# Substitutions in a minibinder designed against a fungal lipase

The target was a triacylglycerol lipase from Dikarya, possibly a single domain of it: MATKMAPVLAISIENQSRFDEMYAPLLTVIKSKTEFQQTEDATSALRLLSQRPPPSTVLITDQALTLPENAAVWTAVLNYVAGGGTVVIMGFFSSFVLPDNIKPFFTRAGLPWARGTYQRTTLTINKAAAAAAGVNIQKLPQNYSQKALFVSNVAAEDMLYRTDDNSVLESRVFAPESAHVPGETAVALAKVGAGRIGYVGDVNAEDGSHAVVLAICGLL

The starting design was a 68-residue minibinder: MTKEELIERLKEIEGGNISKEELLELSDIFDGVFGYPGLGAIFKMLDDDIISVDEAISMLLEIVKRYE

Predicted complex (target, then binder):
Amino acid sequence: MATKMAPVLAISIENQSRFDEMYAPLLTVIKSKTEFQQTEDATSALRLLSQRPPPSTVLITDQALTLPENAAVWTAVLNYVAGGGTVVIMGFFSSFVLPDNIKPFFTRAGLPWARGTYQRTTLTINKAAAAAAGVNIQKLPQNYSQKALFVSNVAAEDMLYRTDDNSVLESRVFAPESAHVPGETAVALAKVGAGRIGYVGDVNAEDGSHAVVLAICGLL
Amino acid sequence: MTKEELIERLKEIEGGNISKEELLELSDIFDGVFGYPGLGAIFKMLDDDIISVDEAISMLLEIVKRYE
């Protein structure tokens, strides 16, 4: 019966083996709670996105869908979202996406998100945004540190976590200074059509980011 | 230190026998000078032994060329 529940689908066209190793703690938890499907190629991604019932959540684990040869897969993901699906952009995306590809990628989704600041700082949960998005915050950390590529032009209500006046640059080499960046976040979740699109910009597979992905999946 | 100086340092590292620990100690400096998100992931994978020192150096060089 559990295998008939809608699966989590990971689209891992680039570097799947390294992703699986680095994100093993997250993937172990997902597999323990629901069916997990993963694909390394565009043809399988298109087939799995069309399955019925559709995936409960889709994880985009790298930058591959920003490339022209995979544009059809991104279109299929966006159609899945238009029908009520949830997708989370995470994993190696923030690390390996070419900066000039970020804004066009999100523009196709109807989002104004663009490249933001790259820094390590502590972000604090936005409880109002989580409630509005239907994310259960009971087991989410109040705040956590991550090294992340932020997205810019994010509406305040779409920031699941955000910087505030207490956020400082966290570095072994450079002095602390304000890391508060209004209009940017490392953790975004927006309603798009009938579905949702999330972004987790963490480059280090932090435990807090695993909790965020799980919460968005309804598995925390 | 300038971006050009760090690129030259990285090219010198490619030709030598730097240890994992020595390369990891440079991570905050490379991040601070270049600000490229892929650097964080590369150093994390190196620290976790997912990639070798030689692989990390090759990937670091590829990323800095992409942005310079």

The site on the target included helical residues R18, E21, M22, S94, S95 and F96, strand residues R115, Y118, K147 and L149, and loop residues F92, L98, R172, V173, F174, V203 and N204. The binder faced it with helices 2, 3 and 4 and a connecting loop.

All structures and binding outcomes here were estimated computationally, and none was measured. Each variant was compared with the template, the best design up to that point.

## 1. D31W

When it came to D31W, in helix 2, predicted binding got worse. The aspartate had rested against target Y118 and formed a salt bridge with K147. Tryptophan kept the Y118 contact but could not pair with the lysine, which probably contributed to the decline. Binder D28 also lost its hydrogen bond to the backbone of target R172. The starting design remained the template.

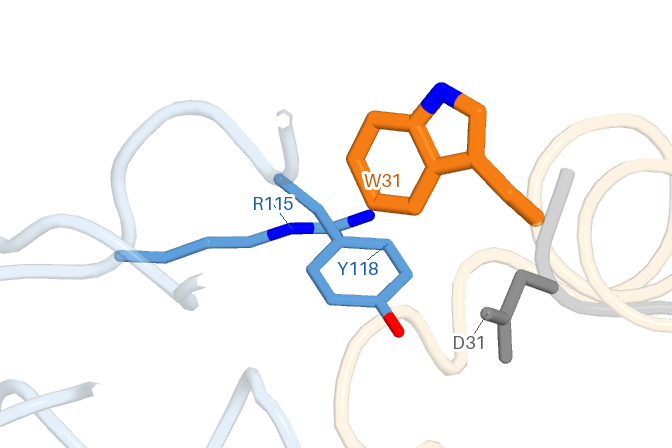
D31W near target R115 and Y118, with the old binder laid onto the new pose, the old side chain gray, the new one orange and target residues blue. Only one of the repeated predictions is pictured each time, with dashes for its possible hydrogen bonds; the text counts only contacts that most of the models share.

## 2. D31M and I50L

With D31M and I50L, predicted affinity fell sharply. Previously, D31 had paired with target K147, and I50, in the loop after helix 3, had lain against target E21 and M22. Methionine removed a charge and leucine shifted a branch point, but the variant could not be placed reliably on the target, so its contacts could not be read. Neither substitution could be blamed alone, and both were dropped.

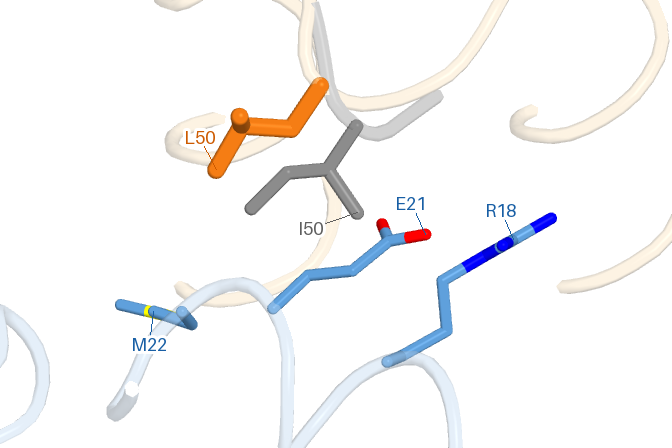
I50L with target R18, E21 and M22.

## 3. I42V and M45A

As a result of I42V and M45A, both in helix 3, predicted affinity decreased. I42 had touched target F96, while M45 had reached R18 and F92. Neither shorter replacement held a consistent contact. Binder I51, I63 and R66 also lost contacts, although I29 gained one with target V173. The aromatic patch seemed to need longer hydrophobic side chains, though the two effects were not separated. The template was unchanged.

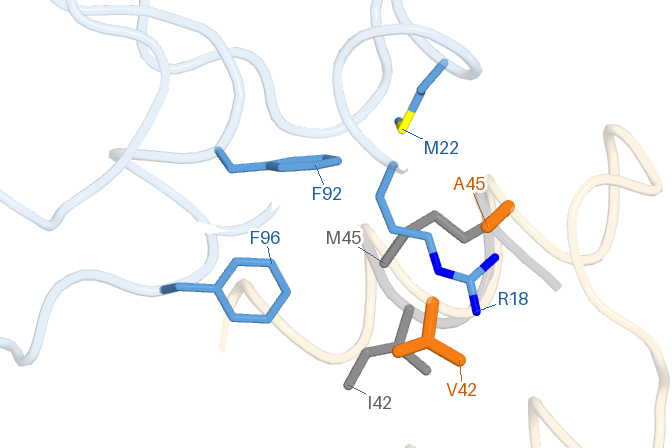
M45A and I42V with target R18, M22, F92 and F96.

## 4. I51V

For I51V, in the loop before helix 4, modelled binding got better. Both isoleucine and valine leaned against target R18, so the contacts did not explain the gain. Valine keeps the branched, nonpolar shape with one carbon fewer and may simply have fitted more comfortably. This variant became the template.

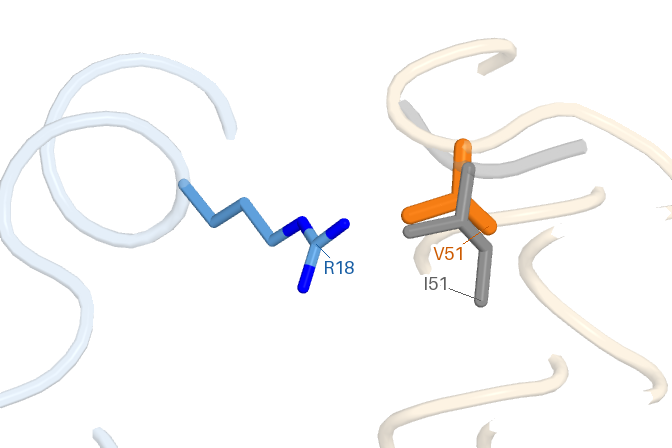
I51V beside target R18.

## 5. D31Y and R66I

With D31Y and R66I, expected affinity fell steeply. In the template, D31 hydrogen-bonded to target Y118 and formed the K147 salt bridge, whereas tyrosine only grazed those residues. In helix 4, R66 had lain against target L98, which isoleucine scarcely reached. The lost charge pair was a plausible cause, but R66I may have contributed. Neither was kept.

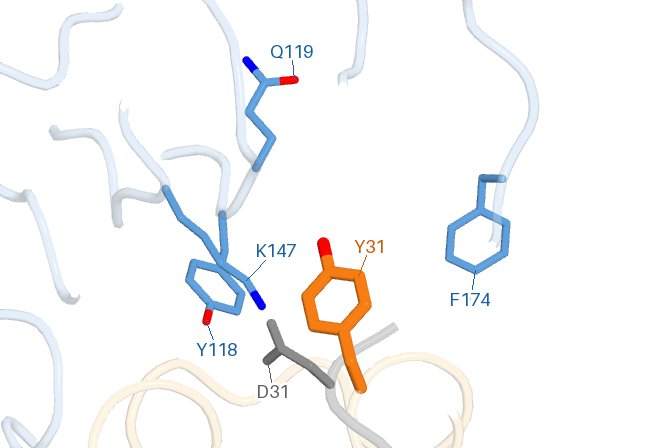
D31Y with target Y118, Q119, K147 and F174.

## 6. D31K

As a result of D31K, computed affinity decreased. Lysine gave up the aspartate's bonds to target Y118 and K147, found no lasting partner, and put a positive charge near the target's own lysine. Aromatic and basic replacements had now each done worse on their own, suggesting that this position needed its short acidic side chain. D31 stayed.

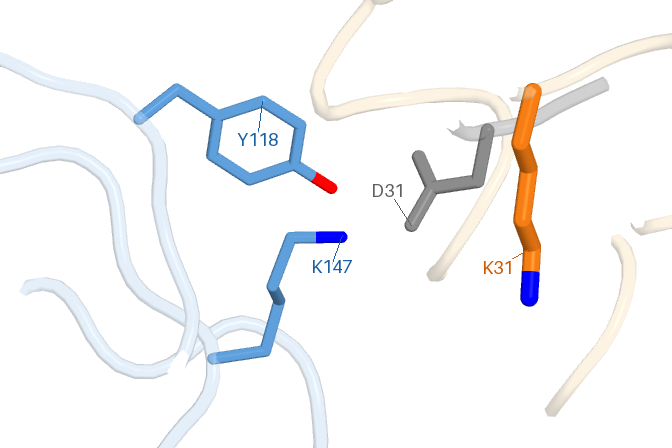
D31K with target Y118 and K147.

## 7. R66K

When it came to R66K, predicted binding stayed about where it was. Lysine preserved the charge but only brushed target L98, where arginine had made fuller contact. Elsewhere, binder S27 gained a hydrogen bond to target R172, and I29 met V173. Either the L98 contact mattered little or these gains offset it. The template kept R66.

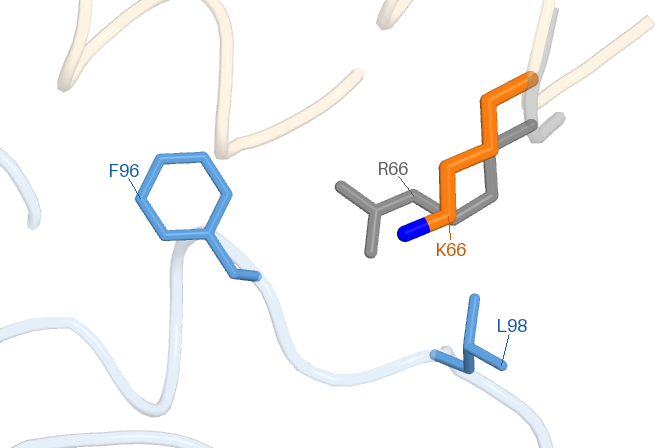
R66K with target F96 and L98.

## 8. G32A and G40A

With G32A in helix 2 and G40A in helix 3, predicted affinity rose. G32 had hardly reached target F174, but the new methyl group settled against both V173 and F174. Position 40 remained at the margin of target Y118 and N204, now also skimming V203. Binder D31 lost its packing against Y118.

Alanine favors helices more than glycine does, so added stability and the new hydrophobic contact could both have helped. Neither substitution was tested alone, and both entered the template.

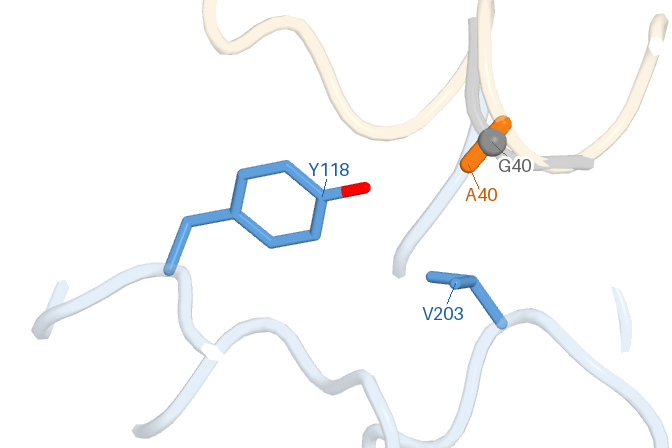
G40A with target Y118 and V203.

## 9. E14S

As a result of E14S, modelled affinity roughly held. Neither glutamate nor serine at this loop position engaged the target consistently, so the lost charge apparently had little bearing on the interface. Binder R66 regained contact with target L98 without evident benefit. E14S was not carried forward.

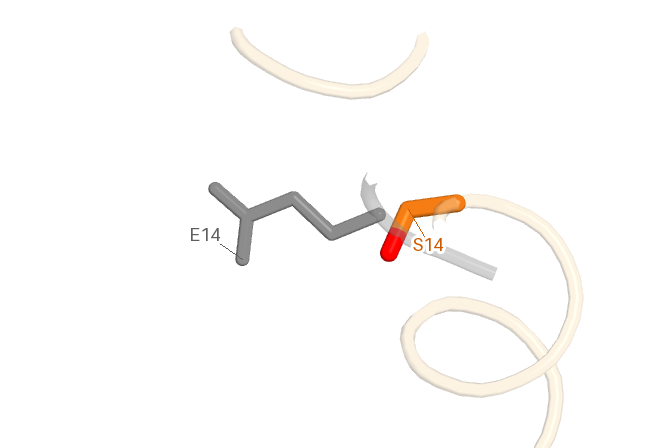
E14S, with no target residue close enough to be drawn.

## 10. Y67F

For Y67F, at the end of helix 4, expected binding was about the same. Tyrosine had touched target P99, while phenylalanine, lacking the hydroxyl, made no persistent contact. Binder D31 recovered its packing against target Y118. The P99 contact appeared dispensable, and the template was left as it was.

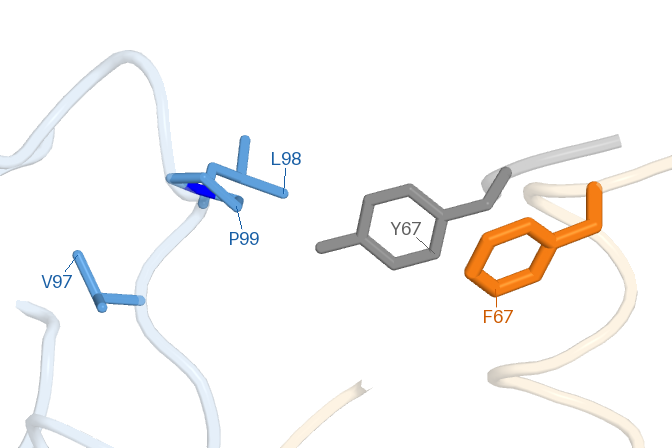
Y67F with target V97, L98 and P99.

## 11. Y36D

With Y36D, in the loop before helix 3, computed affinity rose. Tyrosine and aspartate each made only glancing contact with target Y118, leaving the gain unexplained by contacts. Aspartate often caps the start of a helix and might have steadied the neighboring binder residues P37 and G38, which met target S95. Y36D joined the template.

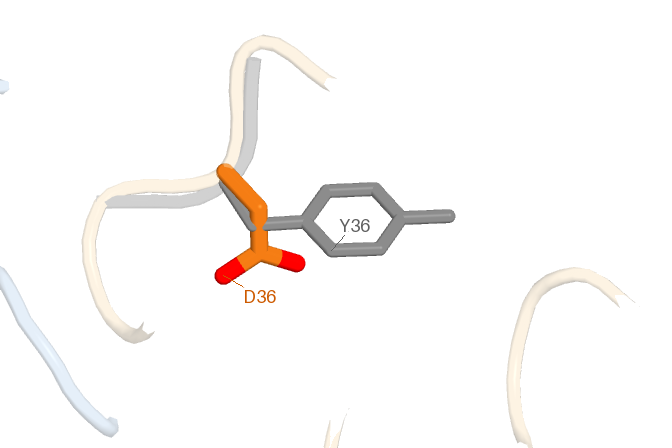
Y36D, with no target residue near enough to be shown.

## 12. L39M and S58K

As a result of L39M in helix 3 and S58K in helix 4, predicted affinity essentially held. Neither position had a stable target contact before or after, which probably explained why a more flexible side chain and an added charge were tolerated. Binder I63 lost its contact with target F96. Neither substitution was adopted.

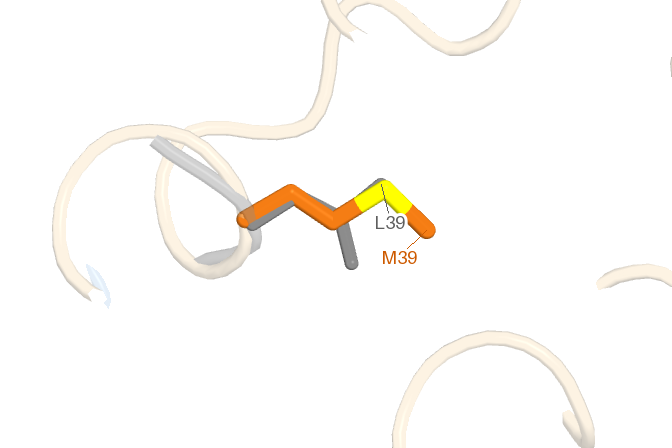
L39M, with no target residue within drawing range.

## 13. I50H and V51D

When it came to I50H and V51D, predicted binding got much worse. In the template loop, I50 had covered target R18, E21 and M22, and V51 had rested on R18. The variant yielded no trustworthy binding pose. Although aspartate might seem a natural partner for arginine, the result suggested that this patch preferred nonpolar contact along its side chains. The individual effects remained unknown, and both substitutions were discarded.

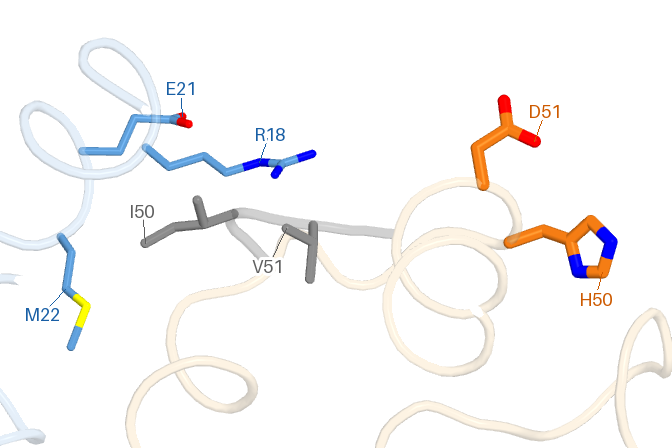
I50H and V51D with target R18, E21 and M22, the variant laid onto the earlier design's pose.

## 14. L39M and M45L

With L39M and M45L, modelled affinity stayed about level. Position 39 again lay clear of the target. Leucine at 45 retained methionine's contacts with target R18 and F92 and added M22, while binder I63 lost touch with F96. Together with the earlier variant containing M45A, this suggested that hydrophobic bulk mattered more here than methionine itself. The template did not change.

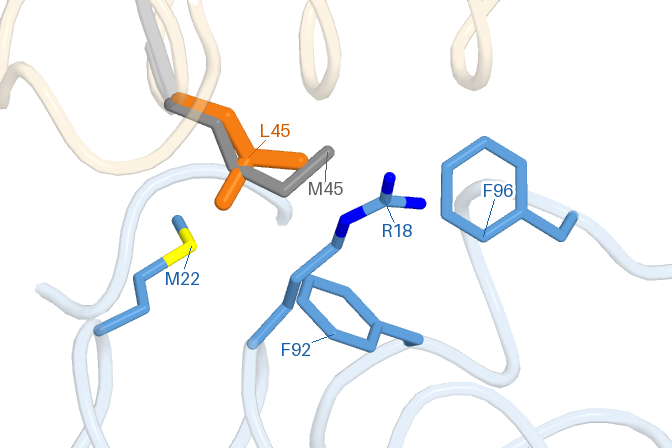
M45L with target R18, M22, F92 and F96.

## 15. A32L and M59I

As a result of A32L and M59I, expected affinity decreased. Leucine at 32 kept alanine's contact with target F174 but lost V173. In helix 4, M59 had lain against target R18, which isoleucine only skimmed. Binder M45 gained contact with target F96 as I63 lost it. Leucine may have been too bulky, isoleucine too short, or both. Neither was retained.

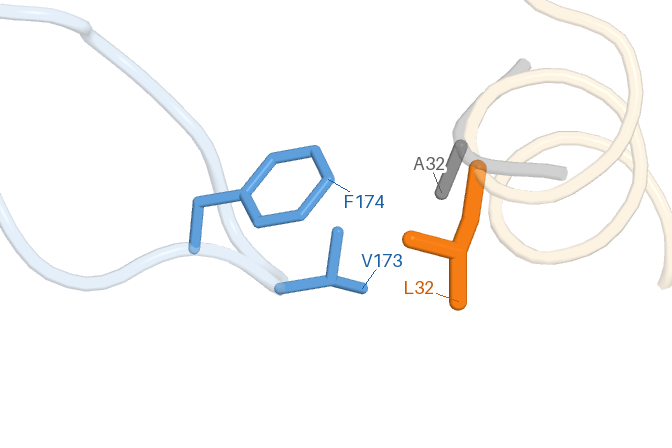
A32L with target V173 and F174.

## The best design and what the target favored

The best design carried G32A, Y36D, G40A and I51V: MTKEELIERLKEIEGGNISKEELLELSDIFDAVFGDPGLAAIFKMLDDDIVSVDEAISMLLEIVKRYE

Its predicted binding was far better than that of the starting design, and its interface was modelled with confidence.

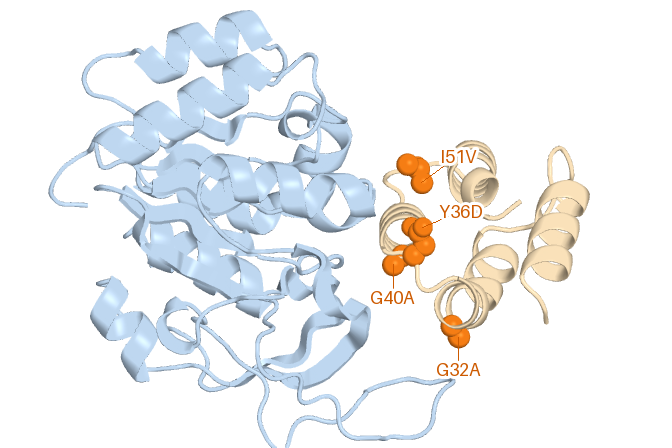
The final complex, with the target pale blue, the binder pale orange and side chains that differ from the start as orange spheres.

The predictions favored acidic binder residues opposite the target's basic ones. The best supported was D31, bonded to target K147 and Y118. Binder D28 and E55 also paired with target R172 and R18, though neither was varied. Nor were P37 and G38, which met target S95, with G38 forming a backbone-to-backbone hydrogen bond.

Around these polar contacts, the models favored nonpolar side chains of suitable size. Binder A41, I42 and I63 covered target F96, and methionine or leucine at 45 reached F92 and R18. Binder I50, V51 and M59 gathered around target R18, with I50 extending to E21 and M22. Alanine at 32 fitted against target V173 and F174 and was favored together with alanine at 40. Aspartate was preferred to tyrosine at 36, despite little direct contact.

The predictions argued against replacing D31, shortening 42 and 45 together, making both 50 and 51 polar, or combining A32L with M59I. The substitutions tried at 14, 39, 58 and 67, like R66K, made little predicted difference.